Designing a minibinder against the bacterial ribonuclease VapC

Target, ribonuclease VapC: MEVSGVCVDTSAYSHLKRGRDTLRLRLEEADSVYVPATVLGELFAGFEQGARRDENALELREFLLQPAVTVVSADENVAERYGKVVQQLRAQGTPIPTNDIWVSAAALETGSRLLSYDSHFEHVPGLIVESP

Starting binder: MSEVTREYLRRYGLEVEENTATLTVAGQRKTITVKPGEQKSITADDPRKRKRYTVRLKYEEKQNIVVIEIFENGKRIVKVAVLLN

A model of the two together, with the target as the first chain:
């Protein structure tokens, strides 16, 4: 019974930064916290739009340095999973934005539960979404 | 449904087989079955933890999936979709 961790998306990170205690506690309970590389891209892009770019980037880097936190790259295994999710969503007629498919693939490939407040993930088969 | 998903749902006292869910909480055991296009819910209280759990199944006919949602004290905390065969 391997314990899998949690995967965070952009919406989860945003709630954490706004001080959502239930999410913080949930993250503290997880053995591993996975951050898909696509989520980092979204976060850094968002920081470029605001007045607090350097402060926000520093805070994210500090979060990524925590021992339980691992960035999930879009490697060959995640990419293969991405293809399977694309086909599943196509067959269902339930398309979602491309970045969300990459996030789904990362969560599925790591065997983790996705922490998210975004409704786009509701029809991705096999993806457990928590909204603590 | 993957074994990872089954094991996860068991933490909530929830067993799901295709379109049938059985929720067992604090000695209460309740079962629902949803037909294509239906949604149904079951609610069970855990008075020791002061929690009310509601499980909703939605059978999405066009997509051939069952969407499972778990609510704790009226707030949705978990969602997972399962492809039916």
């Amino acid at each position: 019974m391997e314990v899998s961790g949690v995967c965070v998306d952009t919406s989860a990170y945003s709630h954490l930064k706004r001080g959502r205690d239930t999410l913080r506690l949930r993250l503290e309970e997880a053995d591993s916290v996975y951050v898909p590389a696509t989520v980092l891209g979204e976060l850094f892009a968002g920081f470029e739009q605001g007045a607090r770019r350097d402060e926000n980037a520093l805070e994210l880097r500090e979060f990524l340095l925590q021992p339980a936190v691992t960035v999930v790259s879009a490697d060959e295994n995640v990419a293969e999973r991405y293809g399977k999710v694309v086909q599943q969503l196509r067959a269902q007629g339930t398309p979602i934005p491309t970045n969300d498919i990459w996030v789904s693939a990362a969560a599925l490939e790591t065997g983790s539960r996705l922490l998210s407040y975004d409704s786009h993930f509701e029809h991705v088969p096999g993806l457990i979404v928590e909204s603590p | 449904m993957s074994e990872v998903t089954r094991e996860y749902l068991r933490r909530y006292g929830l067993e799901v087989e295709e379109n049938t869910a059985t929720l067992t909480v604090a000695g209460q055991r309740k079962t629902i079955t949803v037909k294509p296009g239906e949604q149904k819910s079951i609610t069970a209280d855990d008075p020791r933890k002061r929690k009310r759990y509601t499980v909703r199944l939605k059978y999405e006919e066009k997509q051939n999936i069952v969407v499972i949602e778990i609510f704790e004290n009226g707030k949705r905390i978990v969602k997972v979709a399962v492809l039916l065969n």

None of these binders was made or assayed, so every structure and binding effect described here is a prediction.

The first trial substituted A81I in the starting design, which served as the initial reference, and predicted affinity fell sharply. Ala81, in binder strand 7, had rested against the target's His123 and shared a backbone hydrogen bond with its Gly126. The variant could not be placed reliably on the target, leaving it unclear why isoleucine fared poorly in this background.

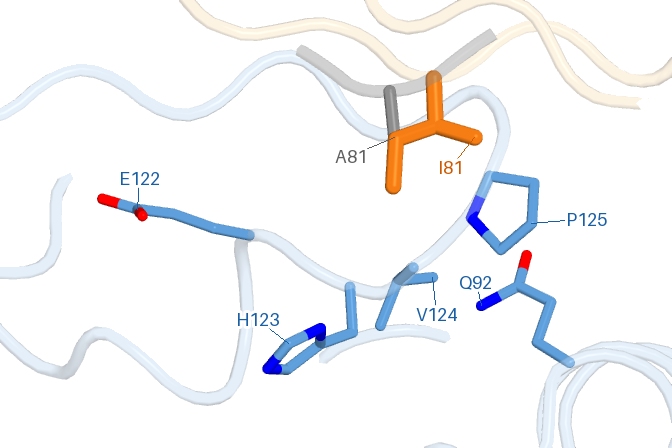
A81I near the target's Gln92, Glu122, His123 and Pro125, with the old side chain in gray, the new one in orange and target residues in blue. Only one of the repeated predictions is pictured each time, with dashes for its possible hydrogen bonds; only those that persist from model to model count as bonds in the text.

Y8F and K79E together also brought a steep fall in predicted affinity. Tyr8, in the binder's first helix, had lain against the target's Arg113, Ile128 and Glu130, hydrogen-bonding to the last. Lys79 in strand 7 had formed a salt bridge with the target's Glu122. No dependable complex emerged, but losing the tyrosine hydroxyl or setting one carboxylate beside another could each have been costly.

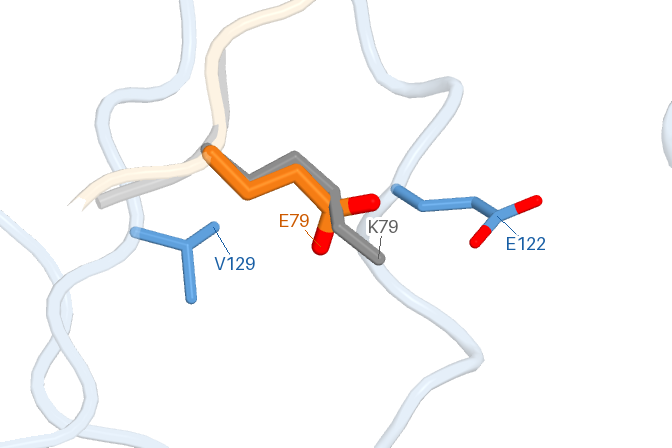
K79E beside the target's Glu122 and Val129, with the variant laid onto the reference pose.

With T5M and V67S, predicted affinity held about steady. Thr5 in helix 1 had touched the target's Ile128, whereas methionine met Gly126. Val67 in strand 6 had only grazed the target's Glu122 and His123, and serine made no lasting contact. Binder Val80 also lost touch with the target's Leu127. These shifts were apparently minor or offsetting, and the starting design remained the reference.

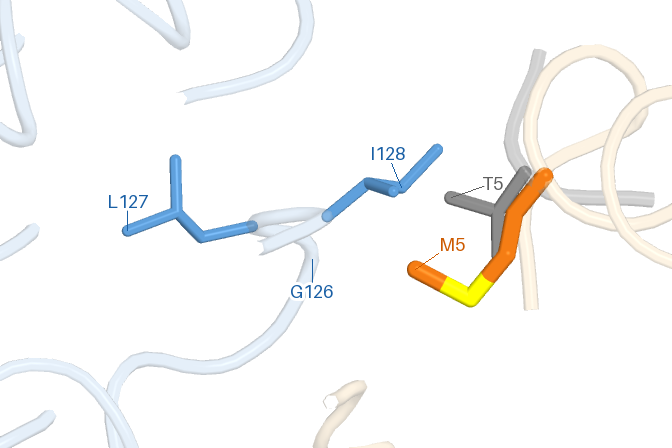
T5M alongside the target's Gly126, Leu127 and Ile128.

The next trial combined R11M, Q63A and I65K, and predicted affinity dropped heavily. Arg11 in helix 1 had been near the target's like-charged Arg113, the loop residue Gln63 had leaned on Gln92 and Thr94, and Ile65 in strand 6 had met His123. The variant's binding position was uncertain. Trimming one packing side chain and charging another may have outweighed any relief from repulsion.

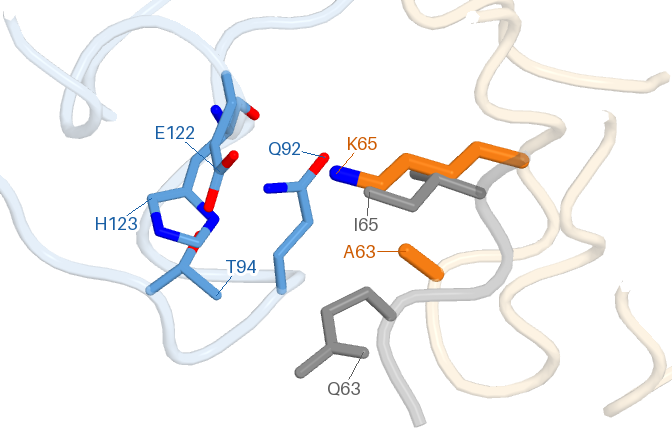
I65K and Q63A near the target's Gln92, Thr94, Glu122 and His123.

E60I with V78I lowered predicted affinity by a wide margin. Glu60 in strand 5 had contacted the target's His123, while Val78 in strand 7 had brushed Ile128, Val129 and Glu130. Losing a polar neighbor of the histidine, or adding bulk to the binding strand, might have been responsible, but there was no trustworthy complex to tell which.

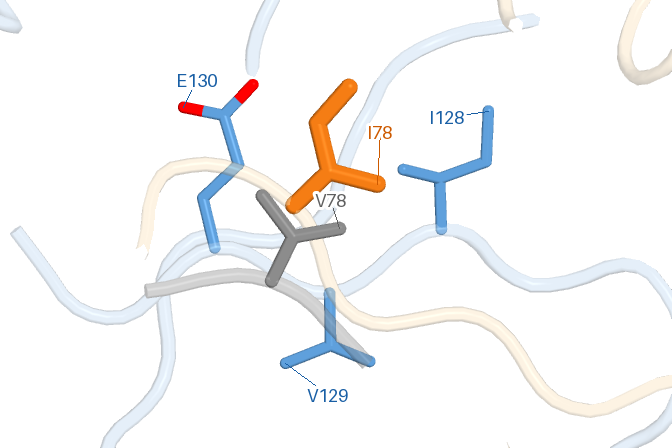
V78I next to the target's Ile128, Val129 and Glu130.

E18R and K79F raised predicted affinity greatly, and this variant became the reference. Binder loop position 18 had no steady hold on the target before or after. Phe79 gave up the lysine's salt bridge but still lay against the target's Glu122 and kept the backbone hydrogen bond to Val129. Meanwhile, binder Arg76 formed its own salt bridge with Glu122. Plausibly the ring covered the nonpolar stem of the glutamate while the arginine satisfied its charge, though a contribution from E18R could not be excluded. The gain came even as binder Gln63 left the target's Thr94, and binder Ile65 and Ala81 left His123.

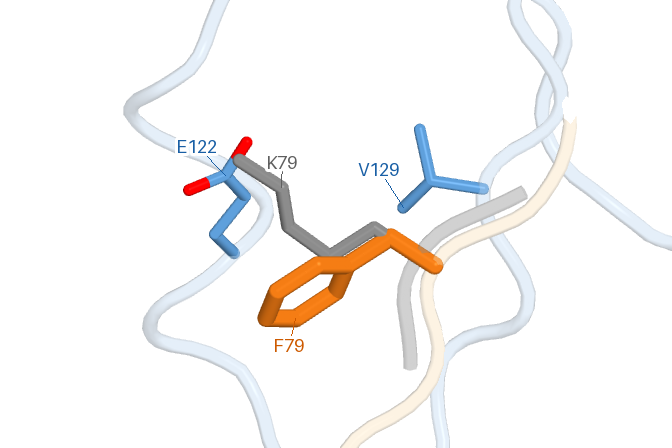
K79F with the target's Glu122 and Val129.

Predicted affinity fell a long way with E7D, K75R and R76W. Glu7 in helix 1 had touched the target's Val3. In strand 7, Lys75 had hydrogen-bonded to the backbone of the target's Pro132, near the like-charged Arg20, and Arg76 had paired with Glu122. Tryptophan cannot make that salt bridge, which made R76W a reasonable suspect, but the variant had no credible docked structure to support the idea.

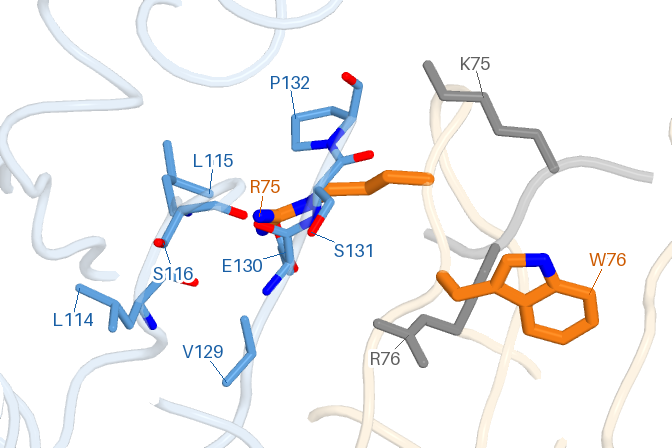
K75R and R76W, laid onto the reference pose, near the target's Leu114 to Ser116 and Val129 to Pro132.

The combination of E7Y, R11L and I77L lowered predicted affinity. Tyr7 spread across the target's Met1, Glu2 and Val3, where glutamate had reached only Val3. Leu11 lost the arginine's contacts with the target's Val3 and Ser4, along with its proximity to Arg113. In strand 7, Leu77 preserved the backbone hydrogen bond to the target's Ser131. Binder Glu60 and Ile65 gained contact with His123, and Gln63 with Thr94, so the contacts gave no clear reason for the decline.

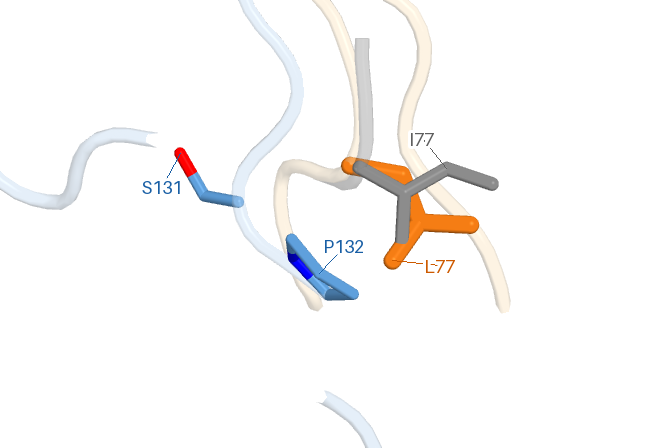
I77L beside the target's Ser131 and Pro132.

R11I alone left predicted affinity essentially unchanged, and it was not kept. Isoleucine removed the positive charge near the target's Arg113, but it also surrendered the arginine's packing against Val3 and Ser4. The two effects may have cancelled, or both may have been small.

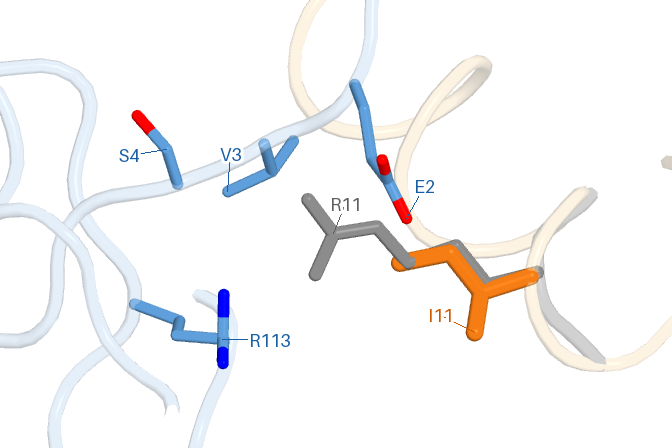
R11I near the target's Glu2, Val3, Ser4 and Arg113.

Predicted affinity rose with Y12W and Q63F, and both were carried into a new reference. Tyr12 in helix 1 had skimmed the target's Arg26 and Glu130, while tryptophan made no persistent contact. Phe63 sat against the target's Gln92, as glutamine had. An aromatic ring offers a broad, rigid face to a glutamine side chain and may have fitted better, although Trp12 could have helped indirectly through the binder's fold.

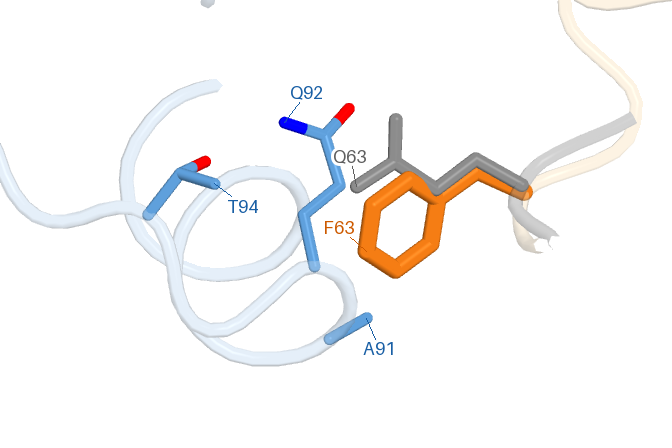
Q63F next to the target's Ala91, Gln92 and Thr94.

I65S and I77N sent predicted affinity far down. Binder Ile65 had lightly touched the target's Gln92 and Pro125, and Ile77 had shared a backbone hydrogen bond with Ser131. No reliable arrangement was found for the variant. Isoleucine favors β-strands more than serine or asparagine does, so these smaller polar residues may have weakened the sheet that presented the binding edge.

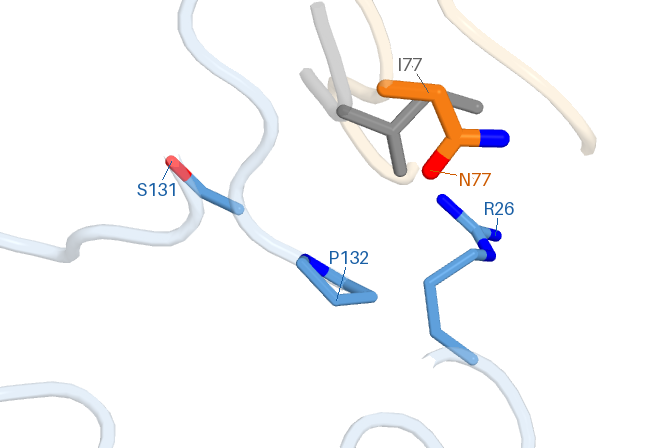
I77N, laid onto the reference pose, near the target's Arg26, Ser131 and Pro132.

Pairing K75R with F79L produced a fall in predicted affinity. Arg75 hydrogen-bonded to the backbone of the target's Ser131 and Pro132 but remained close to Arg20. Leu79 packed against the target's Glu122 and Val129 and retained the backbone bond. Binder Phe63 gained contact with Thr94 and His123, and Ile65 with His123, yet the salt bridge from binder Arg76 to Glu122 disappeared. That loss, or the missing aromatic ring, may have mattered more than the additions.

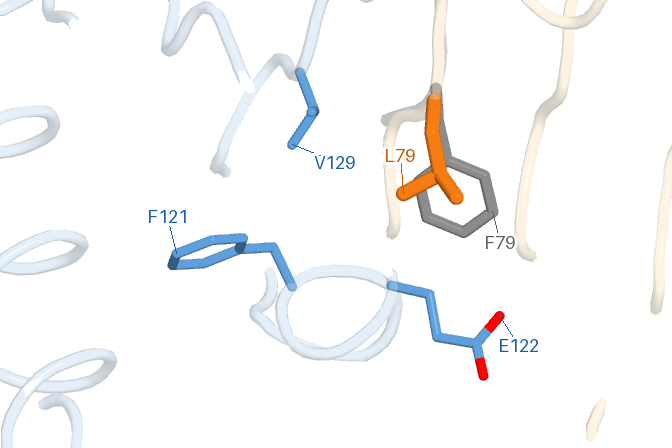
F79L with the target's Phe121, Glu122 and Val129.

Under V4R, E7D and F79K, predicted affinity fell markedly. In helix 1, Arg4 packed against the target's Gly111 and hydrogen-bonded to its backbone, where valine had made only glancing contact, while Asp7 lost a faint touch on Glu2. Lys79 recovered its salt bridge with the target's Glu122, and binder Arg76 lost its own. New contacts from binder Glu60 to His123 and Phe63 to Thr94 evidently did not compensate. The result was consistent with phenylalanine suiting position 79 better than lysine, without isolating that effect.

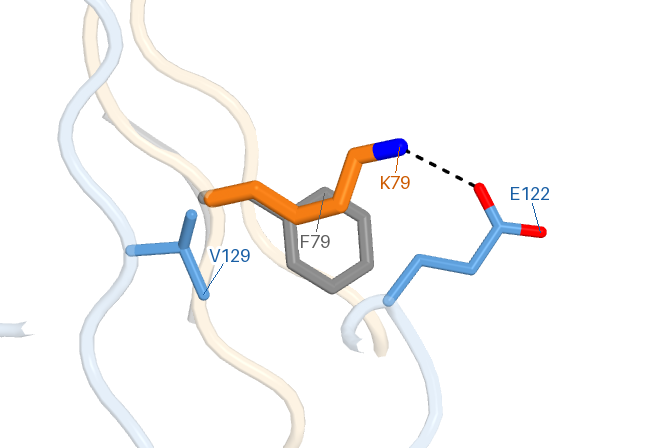
F79K beside the target's Glu122 and Val129.

The single substitution R11S raised predicted affinity and gave a new reference. Serine made no stable contact with the target, but it removed the positive charge near Arg113, and binder Val4 now settled against the target's Gly111. Charge relief was probably not the whole explanation, since R11I had made no difference in an earlier background. A small polar residue may have let helix 1 sit more comfortably.

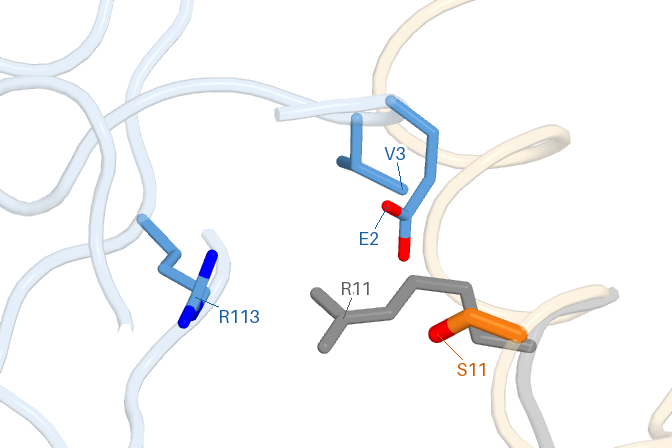
R11S near the target's Glu2, Val3 and Arg113.

With E7R, I65W and A81I, predicted affinity climbed, and all three entered the reference. Arg7 lay against the target's Met1, where glutamate had just grazed Val3. Trp65 packed against the target's Gln92 and Pro125, which isoleucine had scarcely reached. Ile81 kept the backbone hydrogen bond to the target's Gly126 and added contacts with His123 and Pro125. The larger hydrophobic residues appeared to enclose the proline's nonpolar ring together, although no single substitution could be credited. A81I had been very unfavorable alone in the starting design, so its effect seemed to depend on the surrounding sequence.

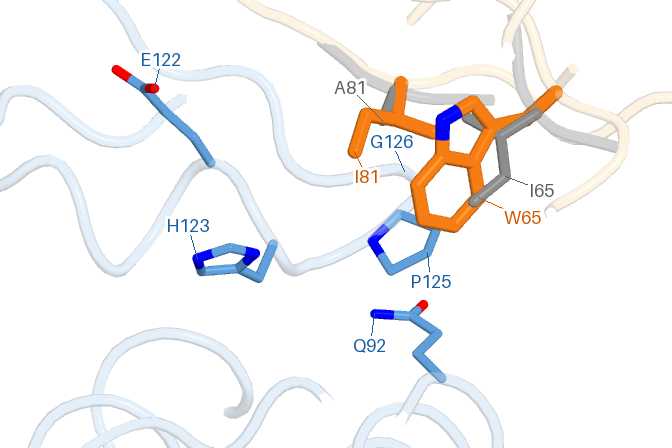
A81I and I65W around the target's Gln92, Glu122, His123, Pro125 and Gly126.

Restoring two original residues, through F63Q and F79K, lowered predicted affinity. Gln63 did not maintain the phenylalanine's contact with the target's Gln92, and Lys79 again formed a salt bridge with Glu122. Binder Val80 gained contact with the target's Leu127, but Arg7 left Met1 and Lys75 lost its hydrogen bond to Pro132. The added ion pair apparently could not make up for the two missing rings.

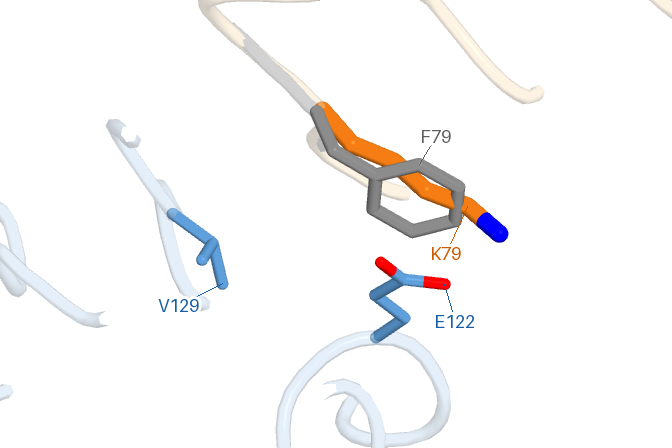
F79K near the target's Glu122 and Val129.

V4A and I81V shortened two binder side chains, and predicted affinity fell. Ala4 no longer reached the target's Gly111. Val81 held on to Pro125 and the backbone bond with Gly126 but lost His123, and binder Ile77 came away from the target's Pro132. Binder Thr5, Tyr8 and Phe63 gained contacts with Ile128, Glu130 and Thr94, respectively. Either shortening could have loosened the fit.

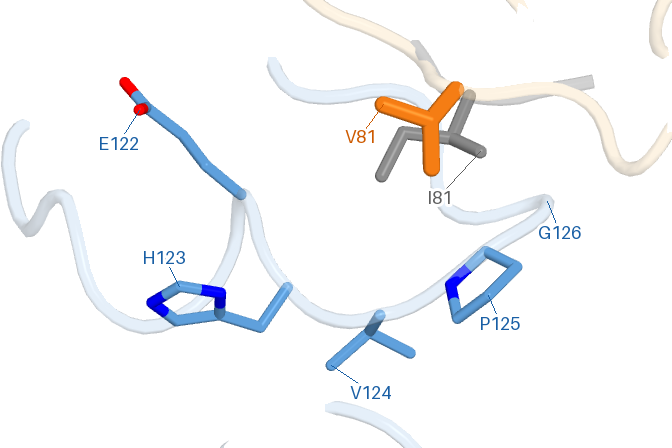
I81V alongside the target's Glu122 to Gly126.

The best design overall was the reference established by E7R, I65W and A81I, which also carried R11S, Y12W, E18R, Q63F and K79F. Its predicted affinity was far above that of the starting binder, and its interface was modelled with confidence.

Final binder: MSEVTRRYLRSWGLEVERNTATLTVAGQRKTITVKPGEQKSITADDPRKRKRYTVRLKYEEKFNWVVIEIFENGKRIVFVIVLLN

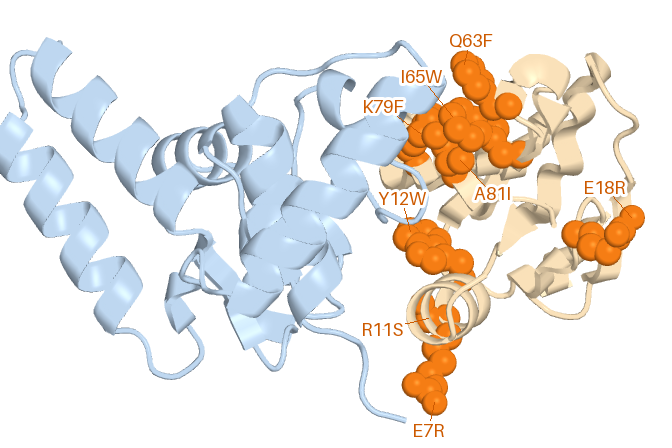
The whole final complex, with the target in pale blue, the binder in pale orange and side chains that differ from the start as orange spheres.

For VapC, the predictions favored a binder strand running along the target's C-terminal segment, with backbone hydrogen bonds from binder positions 77, 79 and 81 to Ser131, Val129 and Gly126. Around that strand they favored Phe79 against the target's Glu122, with Arg76 supplying the countercharge, and the aromatic Phe63 and Trp65 against Gln92. The target's Pro125 was best covered by hydrophobic side chains, here the binder's Trp65, Ile81 and Leu83, while binder Val80 and Ile77 lay on Ile128 and Pro132. In helix 1, the preferred arrangement had Val4 on the target's Gly111, Arg7 on Met1, Tyr8 packing on Arg113 and Ile128 and hydrogen-bonding to Glu130, and a small uncharged residue at position 11.

The predictions argued against lysine, glutamate or leucine at binder position 79, giving up Arg76 or the Tyr8 hydroxyl, placing polar residues at 65 or 77, and shrinking 4, 63 or 81. Enlarging position 81 in the otherwise unchanged starting design was also disfavored. Most of these preferences came from combined substitutions, so they described favorable combinations more securely than the worth of any one residue.